# Fitting a nanobody to a copper chaperone

How does a binder grip a protein surface made largely of β-strand? Exposed backbone groups need well-aligned hydrogen-bond partners to replace water, while the side chains around them mix charged, polar and oily chemistry. Here a nanobody faces that problem on a copper chaperone from Bacteroidota.

Target sequence: MKSILILAALFATATATQAQIKNAETATVKVNGNCGMCETTIEKAGSKAKISKTDWNSETGMAVITFDAKKTSLDEVLKRIALSGYDNVNYTAPTAVYDKLHGCCKYDRVKSETAKPVDAPL

Starting nanobody: DVQLVESGGGLVQPGGSLRLSCAASGRTVSRYAMGWFRQAPGKEREFVVAIDADGYTEDAVSLEGRFTISRDNAKNTVYLQINSLRPEDTAVYYCASQNRPYLYNIDRPSSWDYWGQGTLVTVSS

Predicted complex (target, then binder):
Amino acid sequence: MKSILILAALFATATATQAQIKNAETATVKVNGNCGMCETTIEKAGSKAKISKTDWNSETGMAVITFDAKKTSLDEVLKRIALSGYDNVNYTAPTAVYDKLHGCCKYDRVKSETAKPVDAPL
Amino acid sequence: DVQLVESGGGLVQPGGSLRLSCAASGRTVSRYAMGWFRQAPGKEREFVVAIDADGYTEDAVSLEGRFTISRDNAKNTVYLQINSLRPEDTAVYYCASQNRPYLYNIDRPSSWDYWGQGTLVTVSS
């Protein structure tokens, strides 16, 4: 076997140790939250091993969401984030869940003309 | 129909600056993701910079922050400011729009739904 193929395989395996999301698509969307305490909840709700990864920035309010488009959708990820208490570009959280957030995580809810309640009838 | 018309291209000196314009019709630029791509001779079309409906921007890291997108909602126009021009910036520059207010797969031309005809920028060496 030629040495070139062996070197390429060893280099690739040394640098790619993290679980990769197949068929990846990426969106950057607004998710309402106040500070770094919200980050753990938002990212946990938006992440599923090998299916989706959510990276939320408390300073910009922007979530970078990467997901396997053959196994899920941006919409499904955003629904999970809303169910955890965090309004976003497509969905508003159930008020009962929002009301249970810790006080520092109770962001101001601004009405969106495009976002709809998660679990609302179509 | 959505139409995007670029203007402002031309011949410029290295180290100079240039502002490109993209006049939109049939779509309100403040309600949709807008962006700029470029295509150098013999190369693939590549992402430059984008702005979402909320004004959040992303740029290509390889361009070292020399490219800035902005918009004027009253004129329904998007701008590309190019600073510190280099000969490798010679390309046709395209304005584009996505059918959504947020940024989605911005580095993939196939995720952009409307395109302008392009404006040529030539940086002499």

All structures and binding outcomes here are computed estimates, and none has been measured. Residues are numbered sequentially along each chain, without an antibody numbering scheme. Each mutant is made from the reference, meaning the best design so far, and compared with it.

## Y104N + N105H

Is Y104N + N105H predicted to bind better or worse than the starting nanobody?

Far worse; predicted binding drops sharply. In the binder's CDR3 loop, Y104 hydrogen-bonds to target E25 and rests against E25, A27 and F67, while N105 bonds to the backbone of target T26. The mutant has no reliable modelled pose. Losing the large ring or disturbing the backbone pairing could each be responsible.

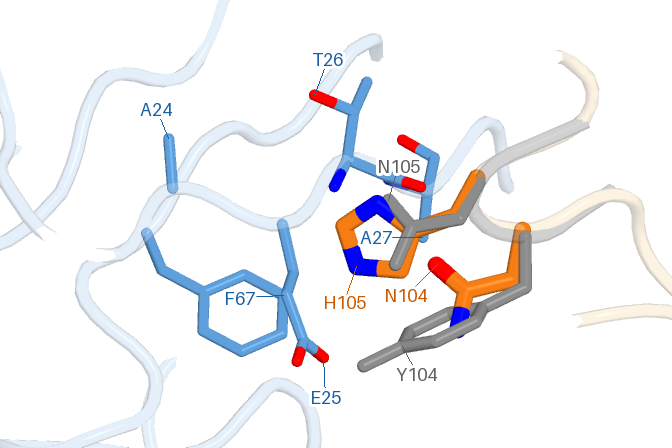
Y104N + N105H overlaid on the starting pose near target E25, T26, A27 and F67, with old side chains gray, new ones orange and target residues blue. These views use one predicted model apiece and draw its polar contacts as dashes; the description keeps to bonds found in a majority of the models.

## D54N + Y56G

What does D54N + Y56G do to the computed affinity?

It lowers it greatly. In CDR2, binder D54 only grazes target K30, but Y56 lies against target T28 and M62. Glycine removes that ring and makes the backbone more flexible, which may be why no convincing complex emerges, although D54N could contribute.

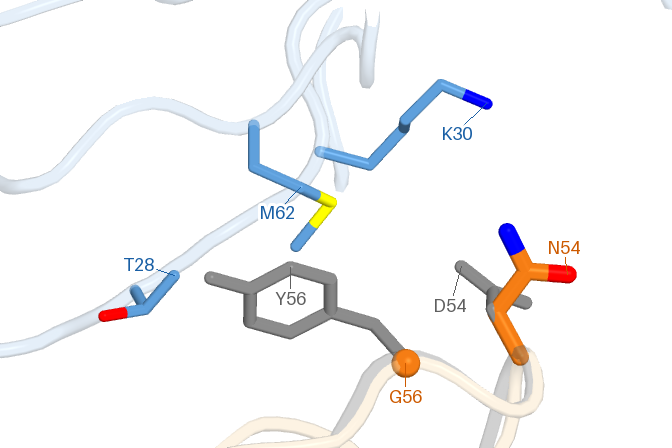
D54N + Y56G overlaid on the starting pose beside target T28, K30 and M62.

## E58Y + L103S

Say we build in E58Y + L103S: gain, loss or no real change?

A large predicted loss. Binder E58 hydrogen-bonds to target T28, and binder L103 pairs with the same residue, backbone to backbone. Serine could in principle keep that bond, yet the mutant finds no dependable pose. Leucine may help shape the loop, or tyrosine may fit poorly at 58.

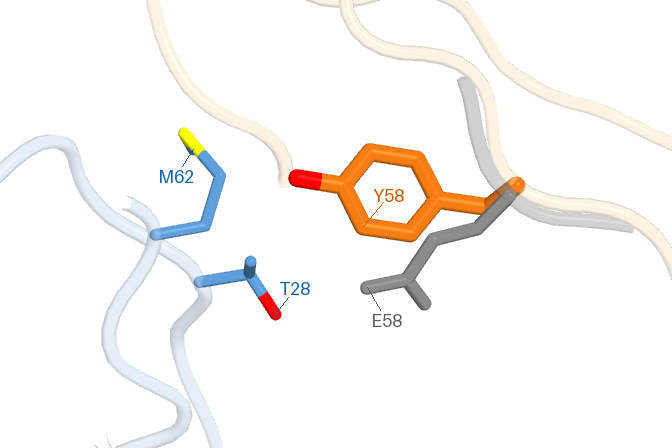
E58Y overlaid on the starting pose near target T28 and M62.

## D52N + Y104R

Does D52N + Y104R make the modelled binder stick better?

Yes, predicted binding improves greatly, and this mutant becomes the reference. Binder R104 forms a salt bridge with target E25 in place of tyrosine's hydrogen bond, staying against A27 but leaving F67. Binder N105 also gains a hydrogen bond to E25. In CDR2, residue 52 merely brushes target M62 before and after. The new charge pair is a plausible cause, but removing the charge at 52 may matter too.

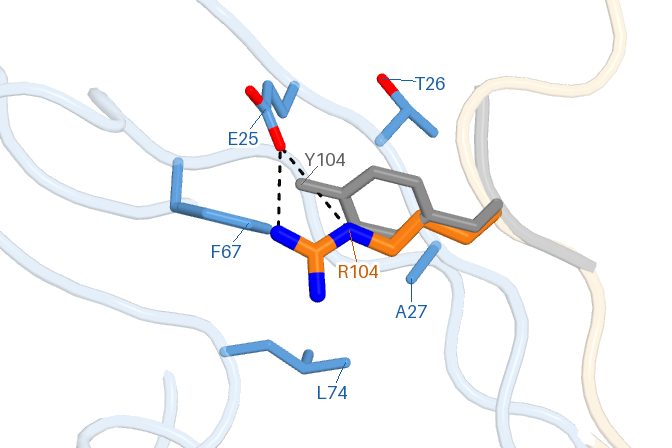
Y104R among target E25, T26, A27, F67 and L74.

## V29F

With V29F in the binder, is binding tightened or loosened?

Seemingly neither, as the prediction is about the same. This CDR1 position makes no lasting contact with the target as either valine or phenylalanine, so the added bulk apparently has nothing to engage. The reference keeps valine.

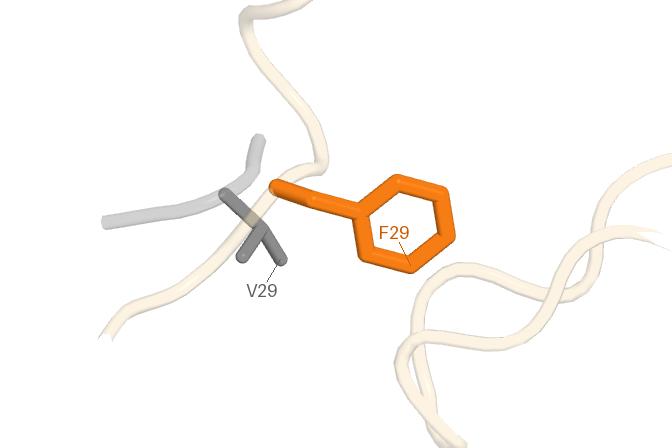
Binder V29F, with no target residue close enough to be drawn.

## N105R

What is the expected outcome of N105R relative to the reference?

Binding is predicted to be severely impaired. Binder N105 lies against target E25 and hydrogen-bonds to it, and it engages the backbone of target T26 through both main chain and side chain. With arginine, the complex cannot be placed reliably. A short amide probably suits this close approach to the strand, whereas arginine's polar tip would reach too far.

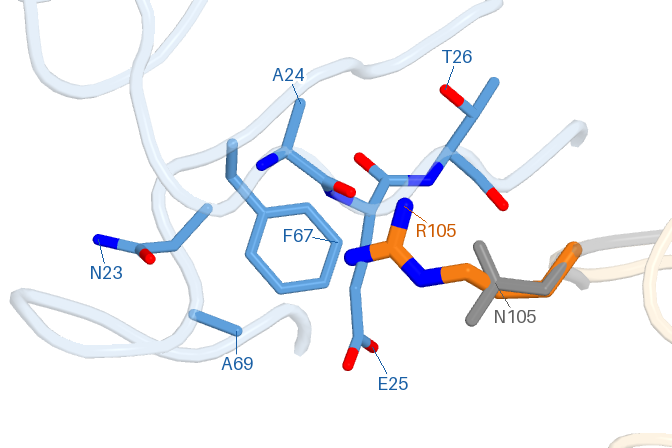
N105R overlaid on the reference pose near target A24, E25, T26 and F67.

## N52D + L103Y

Before ordering N52D + L103Y, should we expect better or worse binding?

Much worse, by the prediction, and the pose becomes uncertain. Binder N52 only skims target M62, while L103 supplies the backbone bond to target T28. Restoring the negative charge at 52 may cost something, or the bulkier tyrosine may push CDR3 out of register. The pair leaves those possibilities unresolved.

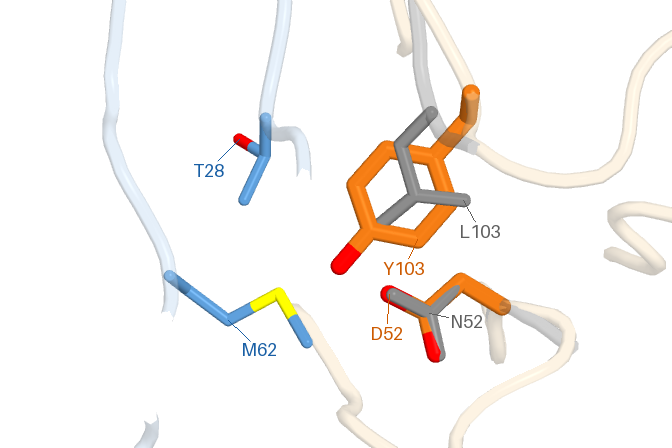
N52D + L103Y overlaid on the reference pose beside target T28 and M62.

## R104F

How does R104F affect the predicted affinity?

It raises it, and the new reference carries N52 and F104. Binder F104 settles against target E25, A27 and F67, recovering the F67 contact that arginine lacks. The salt bridge to E25 disappears, as do binder N105's hydrogen bond to E25 and a salt bridge between binder R31 and target E113. Covering this partly oily patch with a ring seems to be worth more than those polar links, which must compete with water.

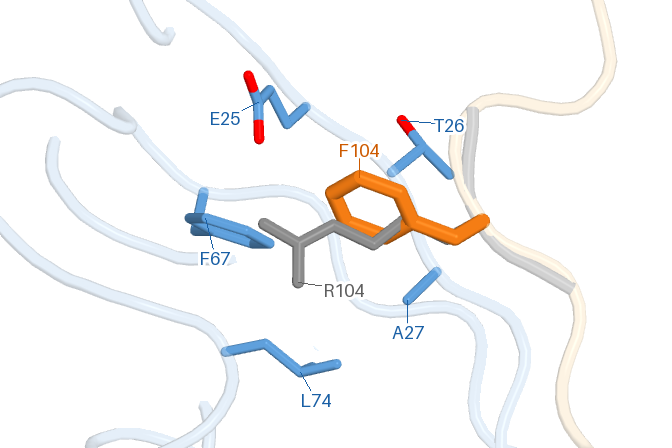
R104F among target E25, T26, A27, F67 and L74.

## Y102R

Suppose we introduce Y102R: does modelled binding gain, lose or hold?

It loses heavily in the prediction, with no trustworthy pose remaining. Binder Y102 in CDR3 nestles among target A27, V29, L74 and V89, all nonpolar. Arginine would bring a charge into a cluster that offers it no partner, probably a poor trade for the aromatic ring.

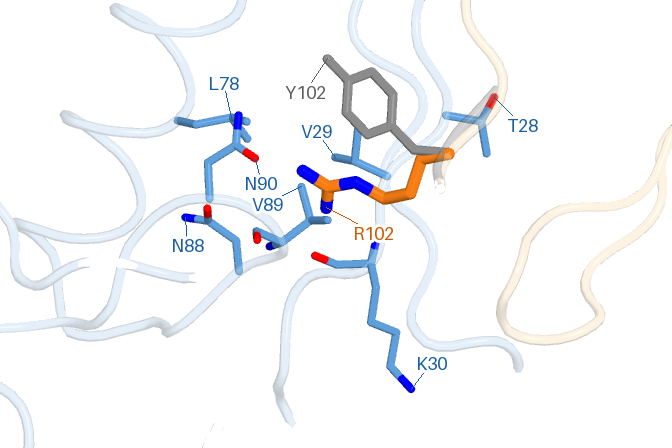
Y102R overlaid on the reference pose near target V29, L78, V89 and N90.

## D54L + Y56N

Is D54L + Y56N expected to make the binder hold on better?

No, predicted binding is far worse. Binder Y56 covers target T28, T60 and M62 in this reference, whereas D54 hardly reaches target K30 and M62. The mutant has no clear binding mode. Asparagine is probably too small and polar to replace the ring, though the leucine may share the blame.

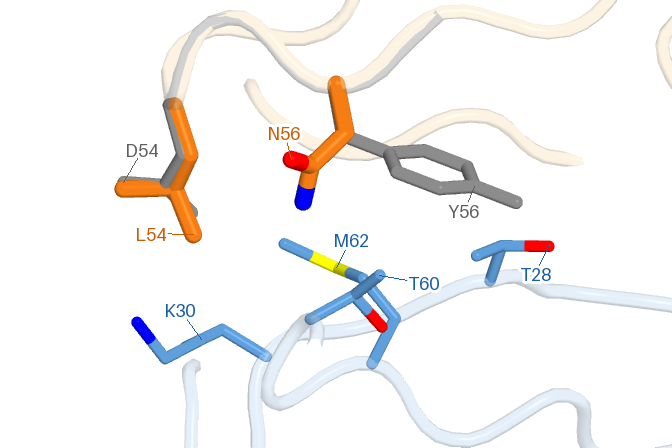
D54L + Y56N overlaid on the reference pose beside target T28, K30, T60 and M62.

## R108Y

Does R108Y tighten or loosen the modelled grip?

It loosens it greatly, by the look of the prediction. Binder R108 in CDR3 hydrogen-bonds to the backbone of target A24, and the mutant yields no convincing pose. Arginine's long, flexible side chain suits donating to a backbone carbonyl, a geometry that the stiffer tyrosine may be unable to match.

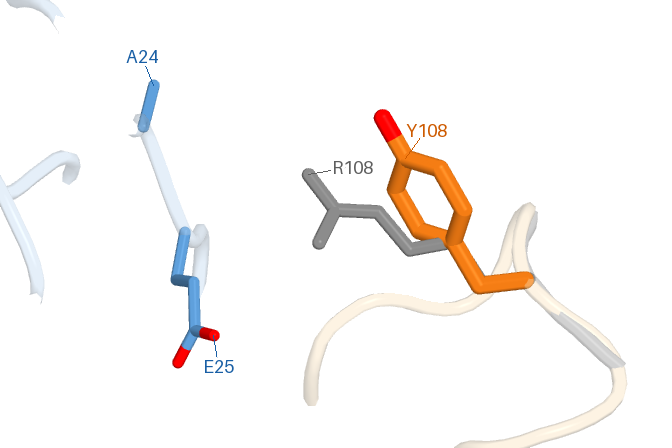
R108Y overlaid on the reference pose near target A24 and E25.

## L103P

How is L103P expected to compare with the reference?

Its predicted binding is badly impaired, and its placement is unreliable. Binder L103 holds target T28 through a main-chain hydrogen bond. Proline lacks a backbone NH and restricts the chain's shape, so it probably disrupts this strand-like pairing.

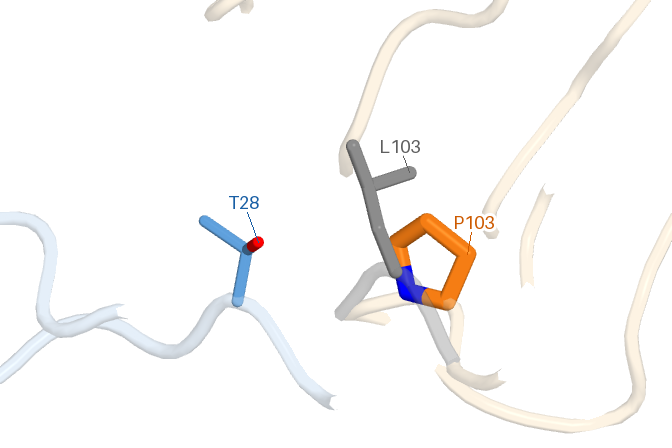
L103P overlaid on the reference pose beside target T28.

## E58T

If we order E58T, can we expect a better or worse binder?

Neither; predicted binding is about the same, and the reference keeps E58. This CDR2 residue hydrogen-bonds to target T28 in the starting design, but only brushes it in the current reference. Threonine makes no persistent contact, while binder L103 gains packing against T28. The glutamate appears to contribute little here.

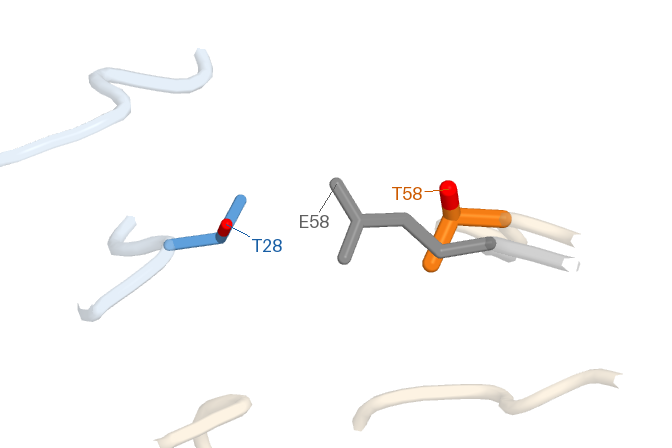
E58T near target T28.

## Y56H + Y102H

What happens to the computed affinity with Y56H + Y102H?

It falls steeply, and no dependable complex is modelled. Binder Y56 leans on target T28, T60 and M62, and binder Y102 on target A27, V29, L74 and V89. Histidine keeps a ring but is smaller and more polar, so it may cover either patch poorly. The cost cannot be divided between the substitutions.

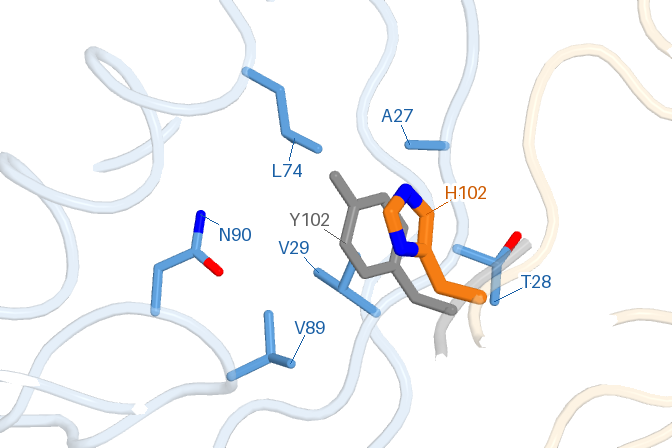
Y102H among target A27, V29, L74 and V89.

## Y56A

Say we engineer in Y56A alone: gain, loss or little difference?

A large loss in predicted binding, with no settled pose. Alanine removes the binder ring that spans target T28, T60 and M62. Since nothing else changes, this mutant shows that the tyrosine matters to the prediction in its own right, most likely as a broad packing surface.

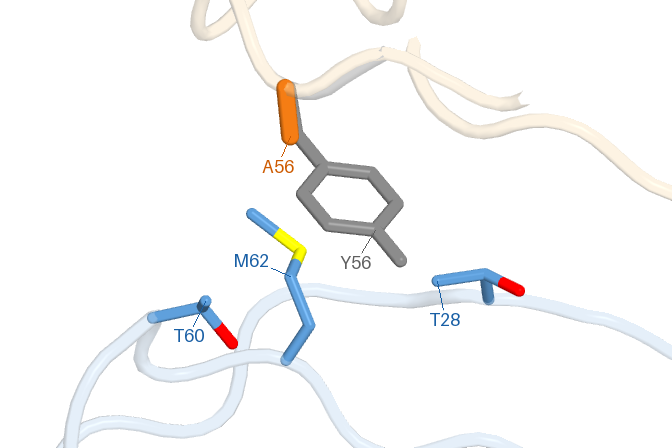
Y56A overlaid on the reference pose beside target T28, T60 and M62.

## The overall result

Which design comes out best?

It is the starting nanobody with D52N + Y104F, which has a confidently modelled interface and is predicted to bind far better than the start. D52N is never tested alone, and phenylalanine is never compared directly with tyrosine at 104, so each substitution's share of that gain is unknown.

Final sequence: DVQLVESGGGLVQPGGSLRLSCAASGRTVSRYAMGWFRQAPGKEREFVVAINADGYTEDAVSLEGRFTISRDNAKNTVYLQINSLRPEDTAVYYCASQNRPYLFNIDRPSSWDYWGQGTLVTVSS

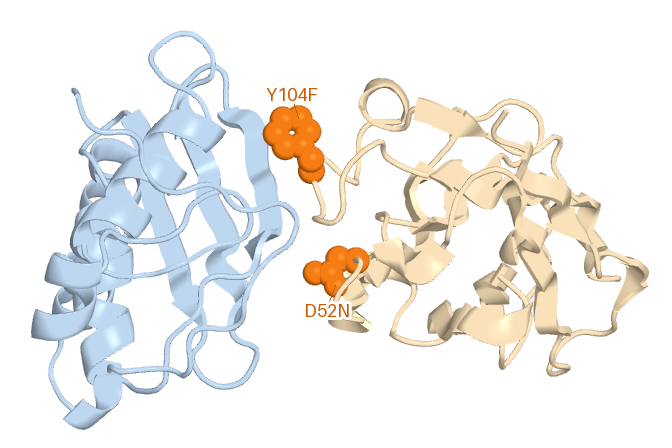
The whole final complex, with the target pale blue, the binder pale orange and the side chains that differ from the start as orange spheres.

## What does this target want from a binder?

The predictions favor a CDR3 that runs along the target strand, with binder L103 and N105 pairing with the backbones of target T28 and T26, and binder R108 reaching the backbone of target A24. Keep the short amide at 105 and the long donor at 108, and avoid proline at 103.

Around that pairing, they favor aromatic side chains: binder Y102 on target A27, V29, L74 and V89, binder F104 on target E25, A27 and F67, and binder Y56 on target T28, T60 and M62. Shrinking 56 or putting arginine at 102 is strongly disfavored. Arginine is workable at 104, beside an acidic partner, but phenylalanine is predicted to do better. Neutral N52 is reasonable to keep, though its own contribution is unproven, while the substitutions tried alone at binder positions 29 and 58 make little predicted difference.